Researcher: How can a binder cover a surface, part helix and part strand, that mixes greasy side chains with charged ones? The target is a NIPSNAP family protein from an Oscillospiraceae bacterium.

Target: MMYEVRIYRAKEGKFDKICNRFSDGTLRIFEKLNIEVTDFWIDKNKGVLVYVCKFDDIADQAKKWGLFSGDPEWKDLKMKSEENGPLLESIESFNMERAPFFNSK

Starting nanobody: QVQLVESGGGLVQAGGSLRLSCAASGRTANILYMGWFRQAPGKEREFVAAILWESDGTYYADSVKGRFTISRDNAKNTVYLQMNSLKPEDTAVYYCAAYGPYFASDGNDNLMYWGQGTQVTVSS

Computed backbone of the complex, before any changes:
Amino acid sequence: MMYEVRIYRAKEGKFDKICNRFSDGTLRIFEKLNIEVTDFWIDKNKGVLVYVCKFDDIADQAKKWGLFSGDPEWKDLKMKSEENGPLLESIESFNMERAPFFNSK
Amino acid sequence: QVQLVESGGGLVQAGGSLRLSCAASGRTANILYMGWFRQAPGKEREFVAAILWESDGTYYADSVKGRFTISRDNAKNTVYLQMNSLKPEDTAVYYCAAYGPYFASDGNDNLMYWGQGTQVTVSS
Repeated sequence: MMYEVRIYRAKEGKFDKICNRFSDGTLRIFEKLNIEVTDFWIDKNKGVLVYVCKFDDIADQAKKWGLFSGDPEWKDLKMKSEENGPLLESIESFNMERAPFFNSK
Repeated sequence: QVQLVESGGGLVQAGGSLRLSCAASGRTANILYMGWFRQAPGKEREFVAAILWESDGTYYADSVKGRFTISRDNAKNTVYLQMNSLKPEDTAVYYCAAYGPYFASDGNDNLMYWGQGTQVTVSS
């Protein structure tokens, strides 16, 4: 069992649009492809969002992100949302495990 | 950015073998893994195999286990897919993929970088 933390940093003026892309489509596509999101956080002032995905292992992660990246519904959603340029400055990713010293709520 | 160039595709008879290569160039230092996907006409793209870039982890789809072997040469930034005992159902465009960090200038699709694909055709 492994987790991936993703940190999105929005381009100036694009934060609401990236949040809307998640709510209007991306999260449903994740559900379609069985990409489990366990946590989702935002910092609206800095234009940052963080979310955590859960995978069985690296193979599960590779398969699911590959399917997502090649998904026609995702390609259409991305193209339409970025018709006026990219929304994101960067995405960082860290493969992680739950910390043994903390019981999450 | 990461650029991926596939080679080694072609026409082969059933039971035969092919070896695909994928050379990575550009910002390759932070690649986490590379792998292969394939897409047959009228079908969705499917996972074939992946290899971790800094360790010995390899992963395969059930449909290719025992027939395909993924390997890498880190000095050449190259991943190989040895395909043995090929079947007509292996016919597809094979895409190399890399998983690495995203920056706006890189144009990657959700941390995935893709090659242009190489055609593999297995005749009966």

Modeller: It must bury hydrophobic groups without stranding polar ones. Numbering is sequential along each chain, not by an antibody scheme. Initially, CDR1, CDR2 and framework residues cover the target's helical face around Ile58 and Ala62, while CDR3 reaches strand residues including Arg6 and Ile91. All structures and outcomes here are computed, with no experimental confirmation. Each variant is compared with the reference, the best design so far, and mutations are always in the binder.

Researcher: What do p.Phe103Val and p.Ala104Arg do in CDR3?

Modeller: The modelled interface holds about level. Phe103 rests on target Ser90, whereas valine packs against target Ile91 and makes a backbone hydrogen bond with it. Arg104 adds a salt bridge to target Glu89. These contacts bring no clear gain, so the starting design remains the reference.

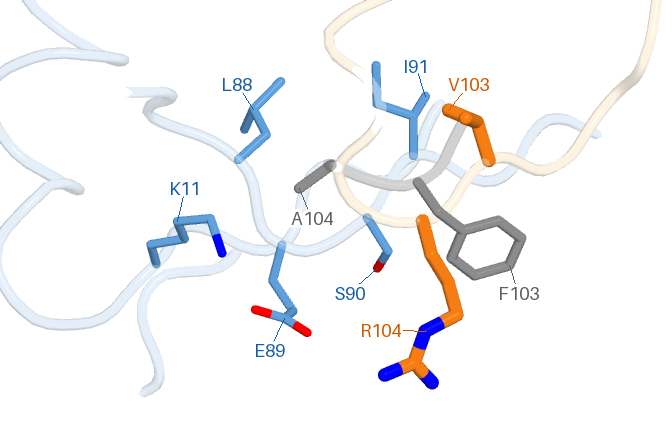
Mutations p.Phe103Val and p.Ala104Arg near target Glu89, Ser90 and Ile91, with old side chains gray, new ones orange and target residues blue. Each close-up shows one of several predicted models, with close polar atoms joined by dashes; a bond that most other predictions lack is treated as absent in the text.

Researcher: And p.Tyr33Met in CDR1 with p.Asn110Trp in CDR3?

Modeller: The modelled interface deteriorates. Met33 adds target Ala59 to tyrosine's contacts, and Trp110 spreads beyond target Phe68 to Ser69 and Trp74. However, binder Tyr99 loses its hydrogen bond to target Arg6, which may outweigh the extra packing.

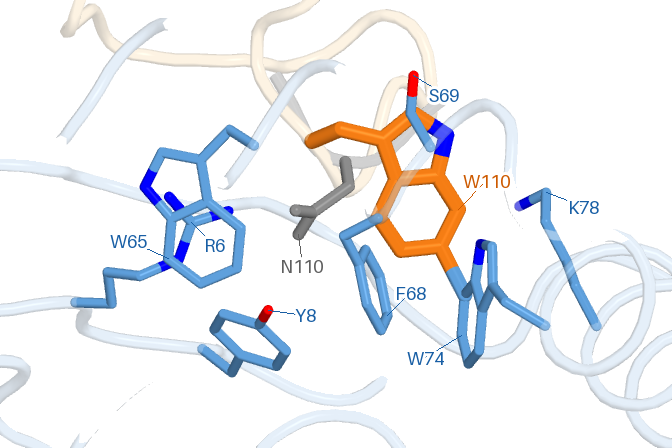
Mutation p.Asn110Trp beside target Phe68, Ser69 and Trp74.

Researcher: What about p.Leu52Met in CDR2 with p.Leu111Tyr in CDR3?

Modeller: They leave the modelled interface much the same. Met52 touches target Ile58 as leucine does. Tyr111 keeps leucine's contacts with target Arg6 and Ile91 and hydrogen bonds to the strand's backbone, without evident benefit. Neither is kept.

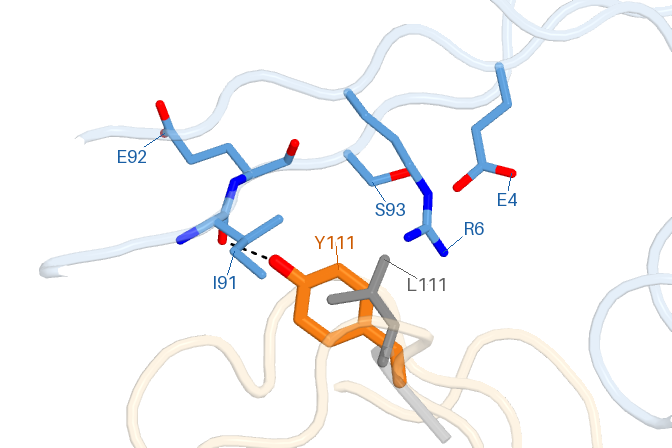
Mutation p.Leu111Tyr near target Arg6, Ile91, Glu92 and Ser93.

Researcher: Suppose we combine p.Tyr99Phe and p.Asn110Leu in CDR3?

Modeller: Again the modelled interface hardly changes, and the reference stands. Lacking the hydroxyl, Phe99 forfeits hydrogen bonds to target Glu4 and Arg6. Leu110 may compensate, adding packing on target Trp65 and Ser69 and a backbone hydrogen bond to Arg6.

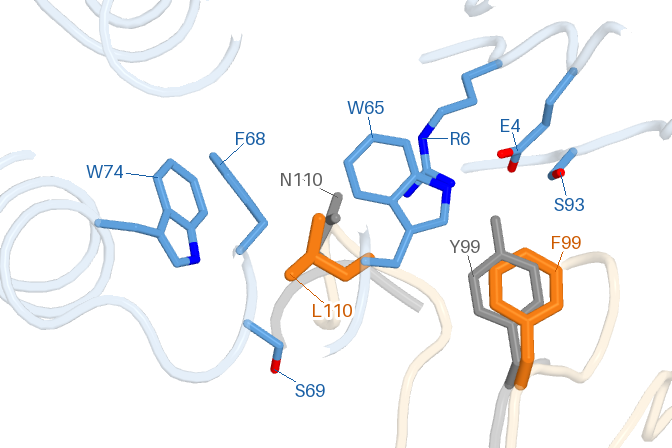
Mutations p.Asn110Leu and p.Tyr99Phe around target Glu4, Arg6, Trp65 and Phe68.

Researcher: And p.Tyr99Phe with p.Tyr33Arg?

Modeller: This time the modelled interface deteriorates. Arg33 hydrogen bonds to target Gln61 but leaves Ala62. Phe99 settles on that alanine, giving up tyrosine's hydrogen bonds and its contact with target Trp65. Either change could be responsible.

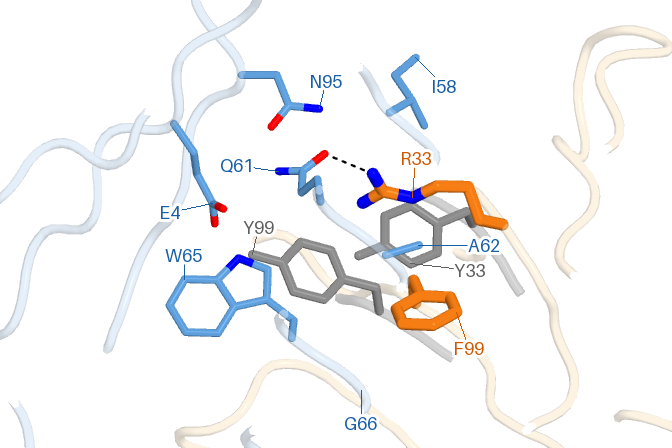
Mutations p.Tyr33Arg and p.Tyr99Phe near target Ile58, Gln61, Ala62 and Trp65.

Researcher: How about p.Ala50Arg in CDR2 with p.Tyr99Glu?

Modeller: The modelled interface deteriorates sharply, and no reliable binding arrangement emerges. Ala50 has no persistent target contact to lose. Glutamate would replace Tyr99's ring with a negative charge near target Glu4, plausibly a poor match, though the bulky arginine could also disrupt things.

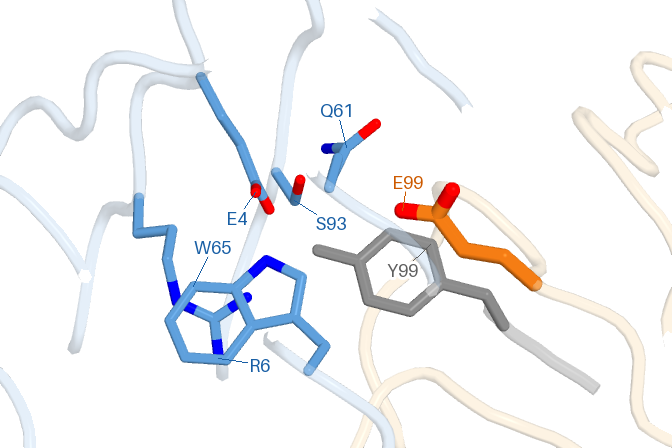
Mutation p.Tyr99Glu near target Glu4, Arg6 and Trp65.

Researcher: What follows from p.Tyr33Phe and p.Asn110Asp?

Modeller: The modelled interface improves, making this the reference. Phe33 keeps target Ala62 but releases Ile58. Asp110 retains asparagine's contact with target Phe68 and adds a hydrogen bond to Ser69. A carboxylate accepts hydrogen bonds well, which may help, but the two effects are not separated.

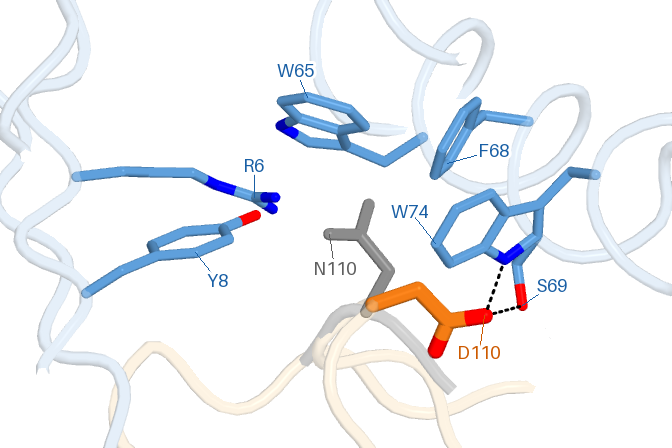
Mutation p.Asn110Asp beside target Phe68, Ser69 and Trp74.

Researcher: On that background, what of p.Tyr99Phe with p.Leu111Phe?

Modeller: With this pair, the modelled interface deteriorates. Phe111 extends from target Ile91 to Arg6 and Ser93, and Phe99 lies against target Gln61 and Trp65. The added packing apparently cannot replace tyrosine's hydrogen bonds.

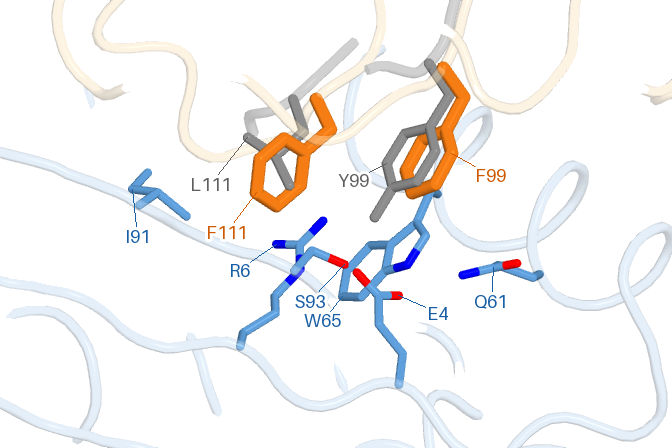
Mutations p.Tyr99Phe and p.Leu111Phe near target Glu4, Arg6, Trp65 and Ile91.

Researcher: And p.Leu32Trp in CDR1 with p.Leu111Asp?

Modeller: The modelled interface deteriorates. Trp32 packs on target Asn95, which Leu32 only grazes, but Asp111 nearly loses target Ile91. A short, charged side chain is probably a poor cover for that hydrophobic residue.

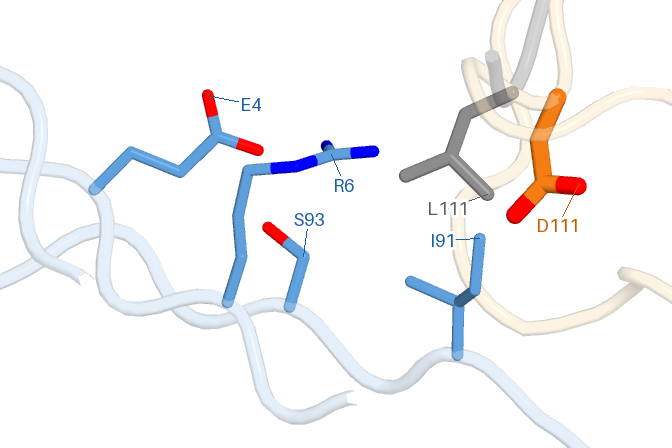
Mutation p.Leu111Asp near target Arg6 and Ile91.

Researcher: What happens with p.Phe33Leu and p.Ala104His?

Modeller: They make the modelled interface deteriorate. Leu33 touches target Ile58 as well as Ala62, while His104, like alanine, only skims the strand. The contacts offer no clear explanation.

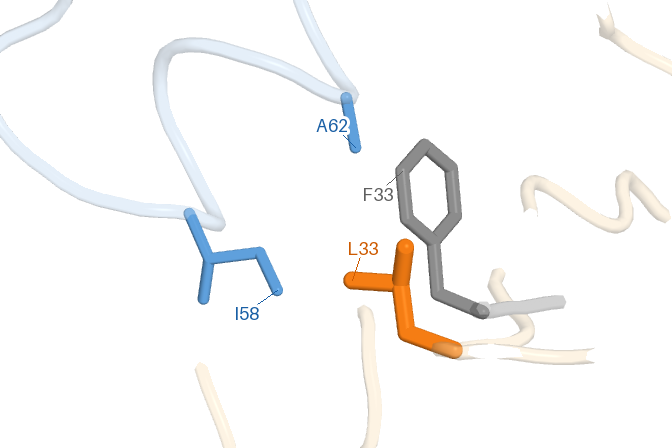
Mutation p.Phe33Leu beside target Ile58 and Ala62.

Researcher: What about p.Leu52Phe with p.Ser105Asn in CDR3?

Modeller: Here the modelled interface improves, and both are carried forward. Phe52 spans target Ile58 and Ala62, where leucine reaches only Ile58. Asn105, like serine, just brushes target Glu89. Fuller coverage of the hydrophobic helix face is the likelier cause.

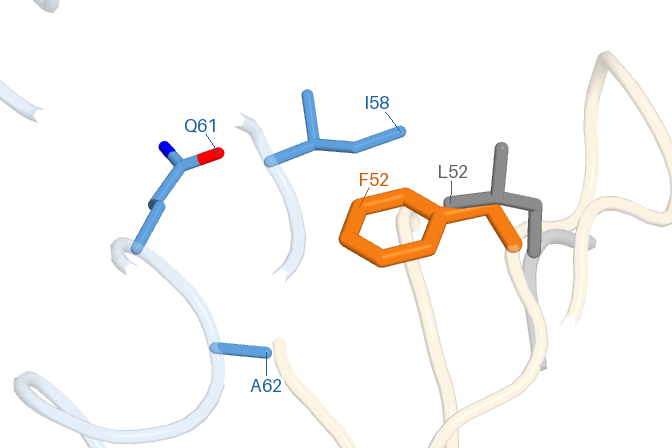
Mutation p.Leu52Phe near target Ile58, Gln61 and Ala62.

Researcher: And p.Pro101Val with p.Phe103Met, both in CDR3?

Modeller: The modelled interface improves, giving a new reference. Val101 preserves proline's backbone hydrogen bond with target Ser93. Met103 keeps target Ser90 and adds packing and a backbone hydrogen bond with Ile91, while binder Asn105 bonds to the backbone of target Glu89. CDR3 seems to pair more fully with the strand, though Val103's similar bond to Ile91 comes with no gain.

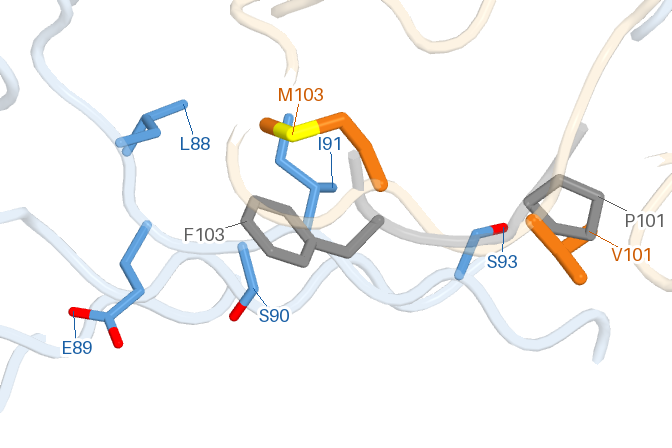
Mutations p.Phe103Met and p.Pro101Val along target Glu89, Ser90, Ile91 and Ser93.

Researcher: How do p.Ala104Ser and p.Asp109Arg fare in CDR3?

Modeller: The modelled interface deteriorates. Ser104 stays as marginal as alanine. Asp109 forms a salt bridge with target Arg21 and packs on Trp74, Lys78 and Leu88, whereas arginine touches only Pro86. Neighbouring backbone hydrogen bonds also disappear. A long cation probably fits badly beside target Arg21 and Lys78.

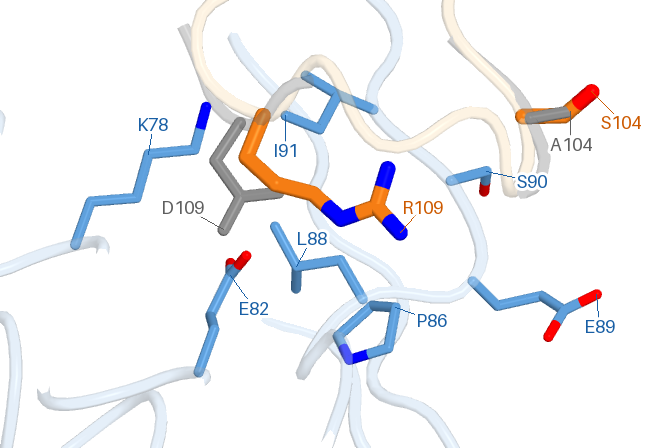
Mutations p.Asp109Arg and p.Ala104Ser near target Lys78, Glu82, Pro86 and Glu89.

Researcher: And p.Asn30Asp in CDR1 with p.Asp109Asn?

Modeller: Together they improve the modelled interface, and both join the reference. Binder residue 30 has no lasting target contact either way. Asp109 sits close to the similarly charged target Glu82, while neutral Asn109 hydrogen bonds to both Glu82 and Arg21. Relieving that repulsion plausibly repays the lost salt bridge.

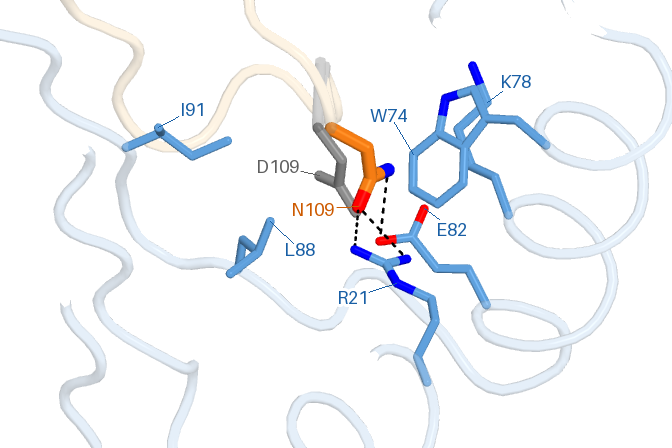
Mutation p.Asp109Asn among target Arg21, Trp74, Lys78 and Glu82.

Researcher: What do p.Phe52Ser and CDR3's p.Tyr102His do?

Modeller: The modelled interface deteriorates. His102 keeps tyrosine's contact with target Glu92, but Ser52 loses both target Ile58 and Ala62, and binder Asp110 loses contacts with target Arg6 and Trp74. Serine is presumably too small and polar to cover the helix.

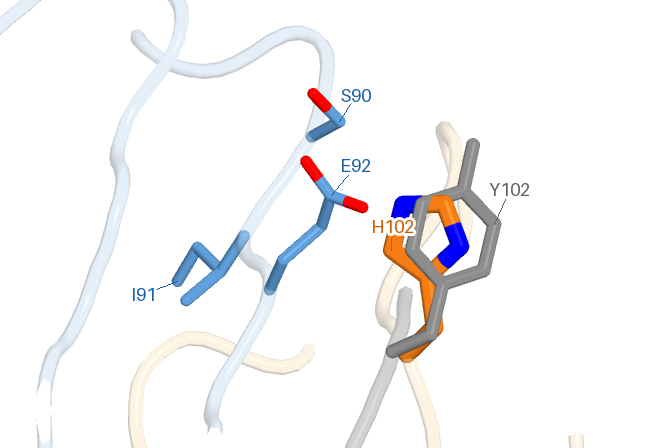
Mutation p.Tyr102His beside target Ser90, Ile91 and Glu92.

Researcher: What about p.Phe33Lys with p.Tyr59Asn in CDR2?

Modeller: The modelled interface deteriorates severely, leaving the binder's placement uncertain. In the reference, these rings cover target Ile58, Ala59 and Ala62. Charged and polar replacements probably suit that patch poorly, though their shares are unknown.

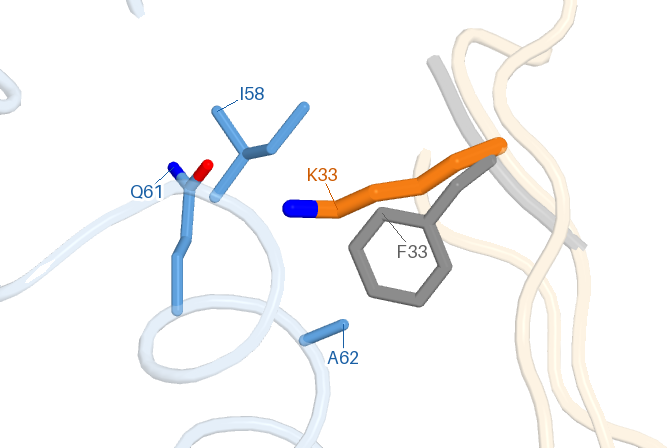
Mutation p.Phe33Lys near target Ile58, Gln61 and Ala62, with the variant laid onto the earlier design's pose.

Researcher: And p.Tyr99Asp with p.Val101Ile?

Modeller: A steep deterioration of the modelled interface follows. Asp99 holds none of tyrosine's contacts, Ile101 loses valine's backbone bond with target Ser93, and binder Met103 loses its own with target Ile91. The strand pairing appears to loosen, perhaps because Tyr99 normally anchors the loop.

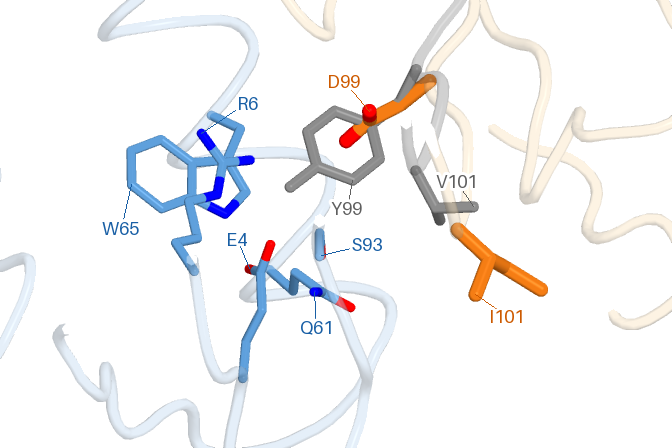
Mutations p.Tyr99Asp and p.Val101Ile near target Glu4, Arg6, Trp65 and Ser93.

Researcher: What comes of p.Leu111Thr and p.Met112Leu in CDR3?

Modeller: The modelled interface deteriorates greatly. Thr111 still touches target Ile91 and gains a hydrogen bond to Arg6, while Leu112 keeps target Trp65 but loses methionine's reach to Ser69. Binder Asn105 loses its bonds to target Lys11 and Glu89, suggesting that these residues help position the loop.

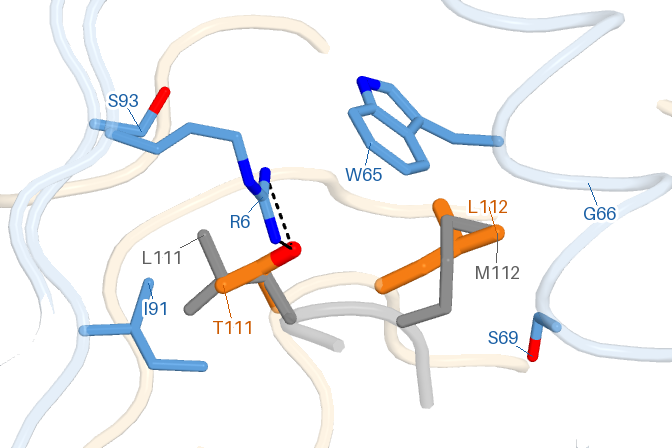
Mutations p.Met112Leu and p.Leu111Thr near target Arg6, Trp65, Ser69 and Ile91.

Researcher: Which design is best overall?

Modeller: It carries p.Asn30Asp, p.Tyr33Phe, p.Leu52Phe, p.Pro101Val, p.Phe103Met, p.Ser105Asn, p.Asp109Asn and p.Asn110Asp. Its modelled interface is confidently predicted and greatly improved over the start.

Final nanobody: QVQLVESGGGLVQAGGSLRLSCAASGRTADILFMGWFRQAPGKEREFVAAIFWESDGTYYADSVKGRFTISRDNAKNTVYLQMNSLKPEDTAVYYCAAYGVYMANDGNNDLMYWGQGTQVTVSS

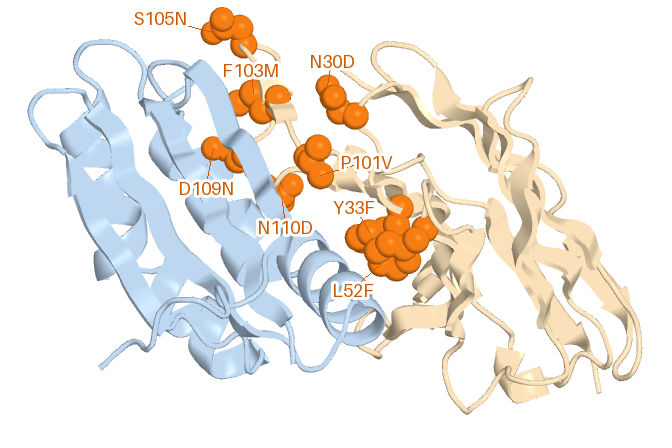
The whole final complex, with the target pale blue, the binder pale orange and side chains that differ from the start as orange spheres.

Researcher: So what does this target want from a binder?

Modeller: The predictions favor aromatic cover from binder Phe33, Phe52 and Tyr59 over target Ile58, Ala59 and Ala62, with framework Phe37, Phe47 and Trp114 farther along the helix. In CDR3, they favor Tyr99, whose ring meets target Trp65 while it hydrogen bonds to Glu4 and Arg6. Binder Val101, Met103 and Asn105 pair backbone to backbone with the target strand, and Leu111 and Met112 supply hydrophobic contact with target Ile91 and Trp65. The polar positions favor neutral Asn109 between target Arg21 and Glu82, and Asp110 bonding to target Ser69 and Trp74.

Because the mutations come in pairs, individual roles remain inferences. Still, the predictions argue against acids at binder position 99, arginine at 109, and charged or small polar residues at 33, 52, 59 and 111.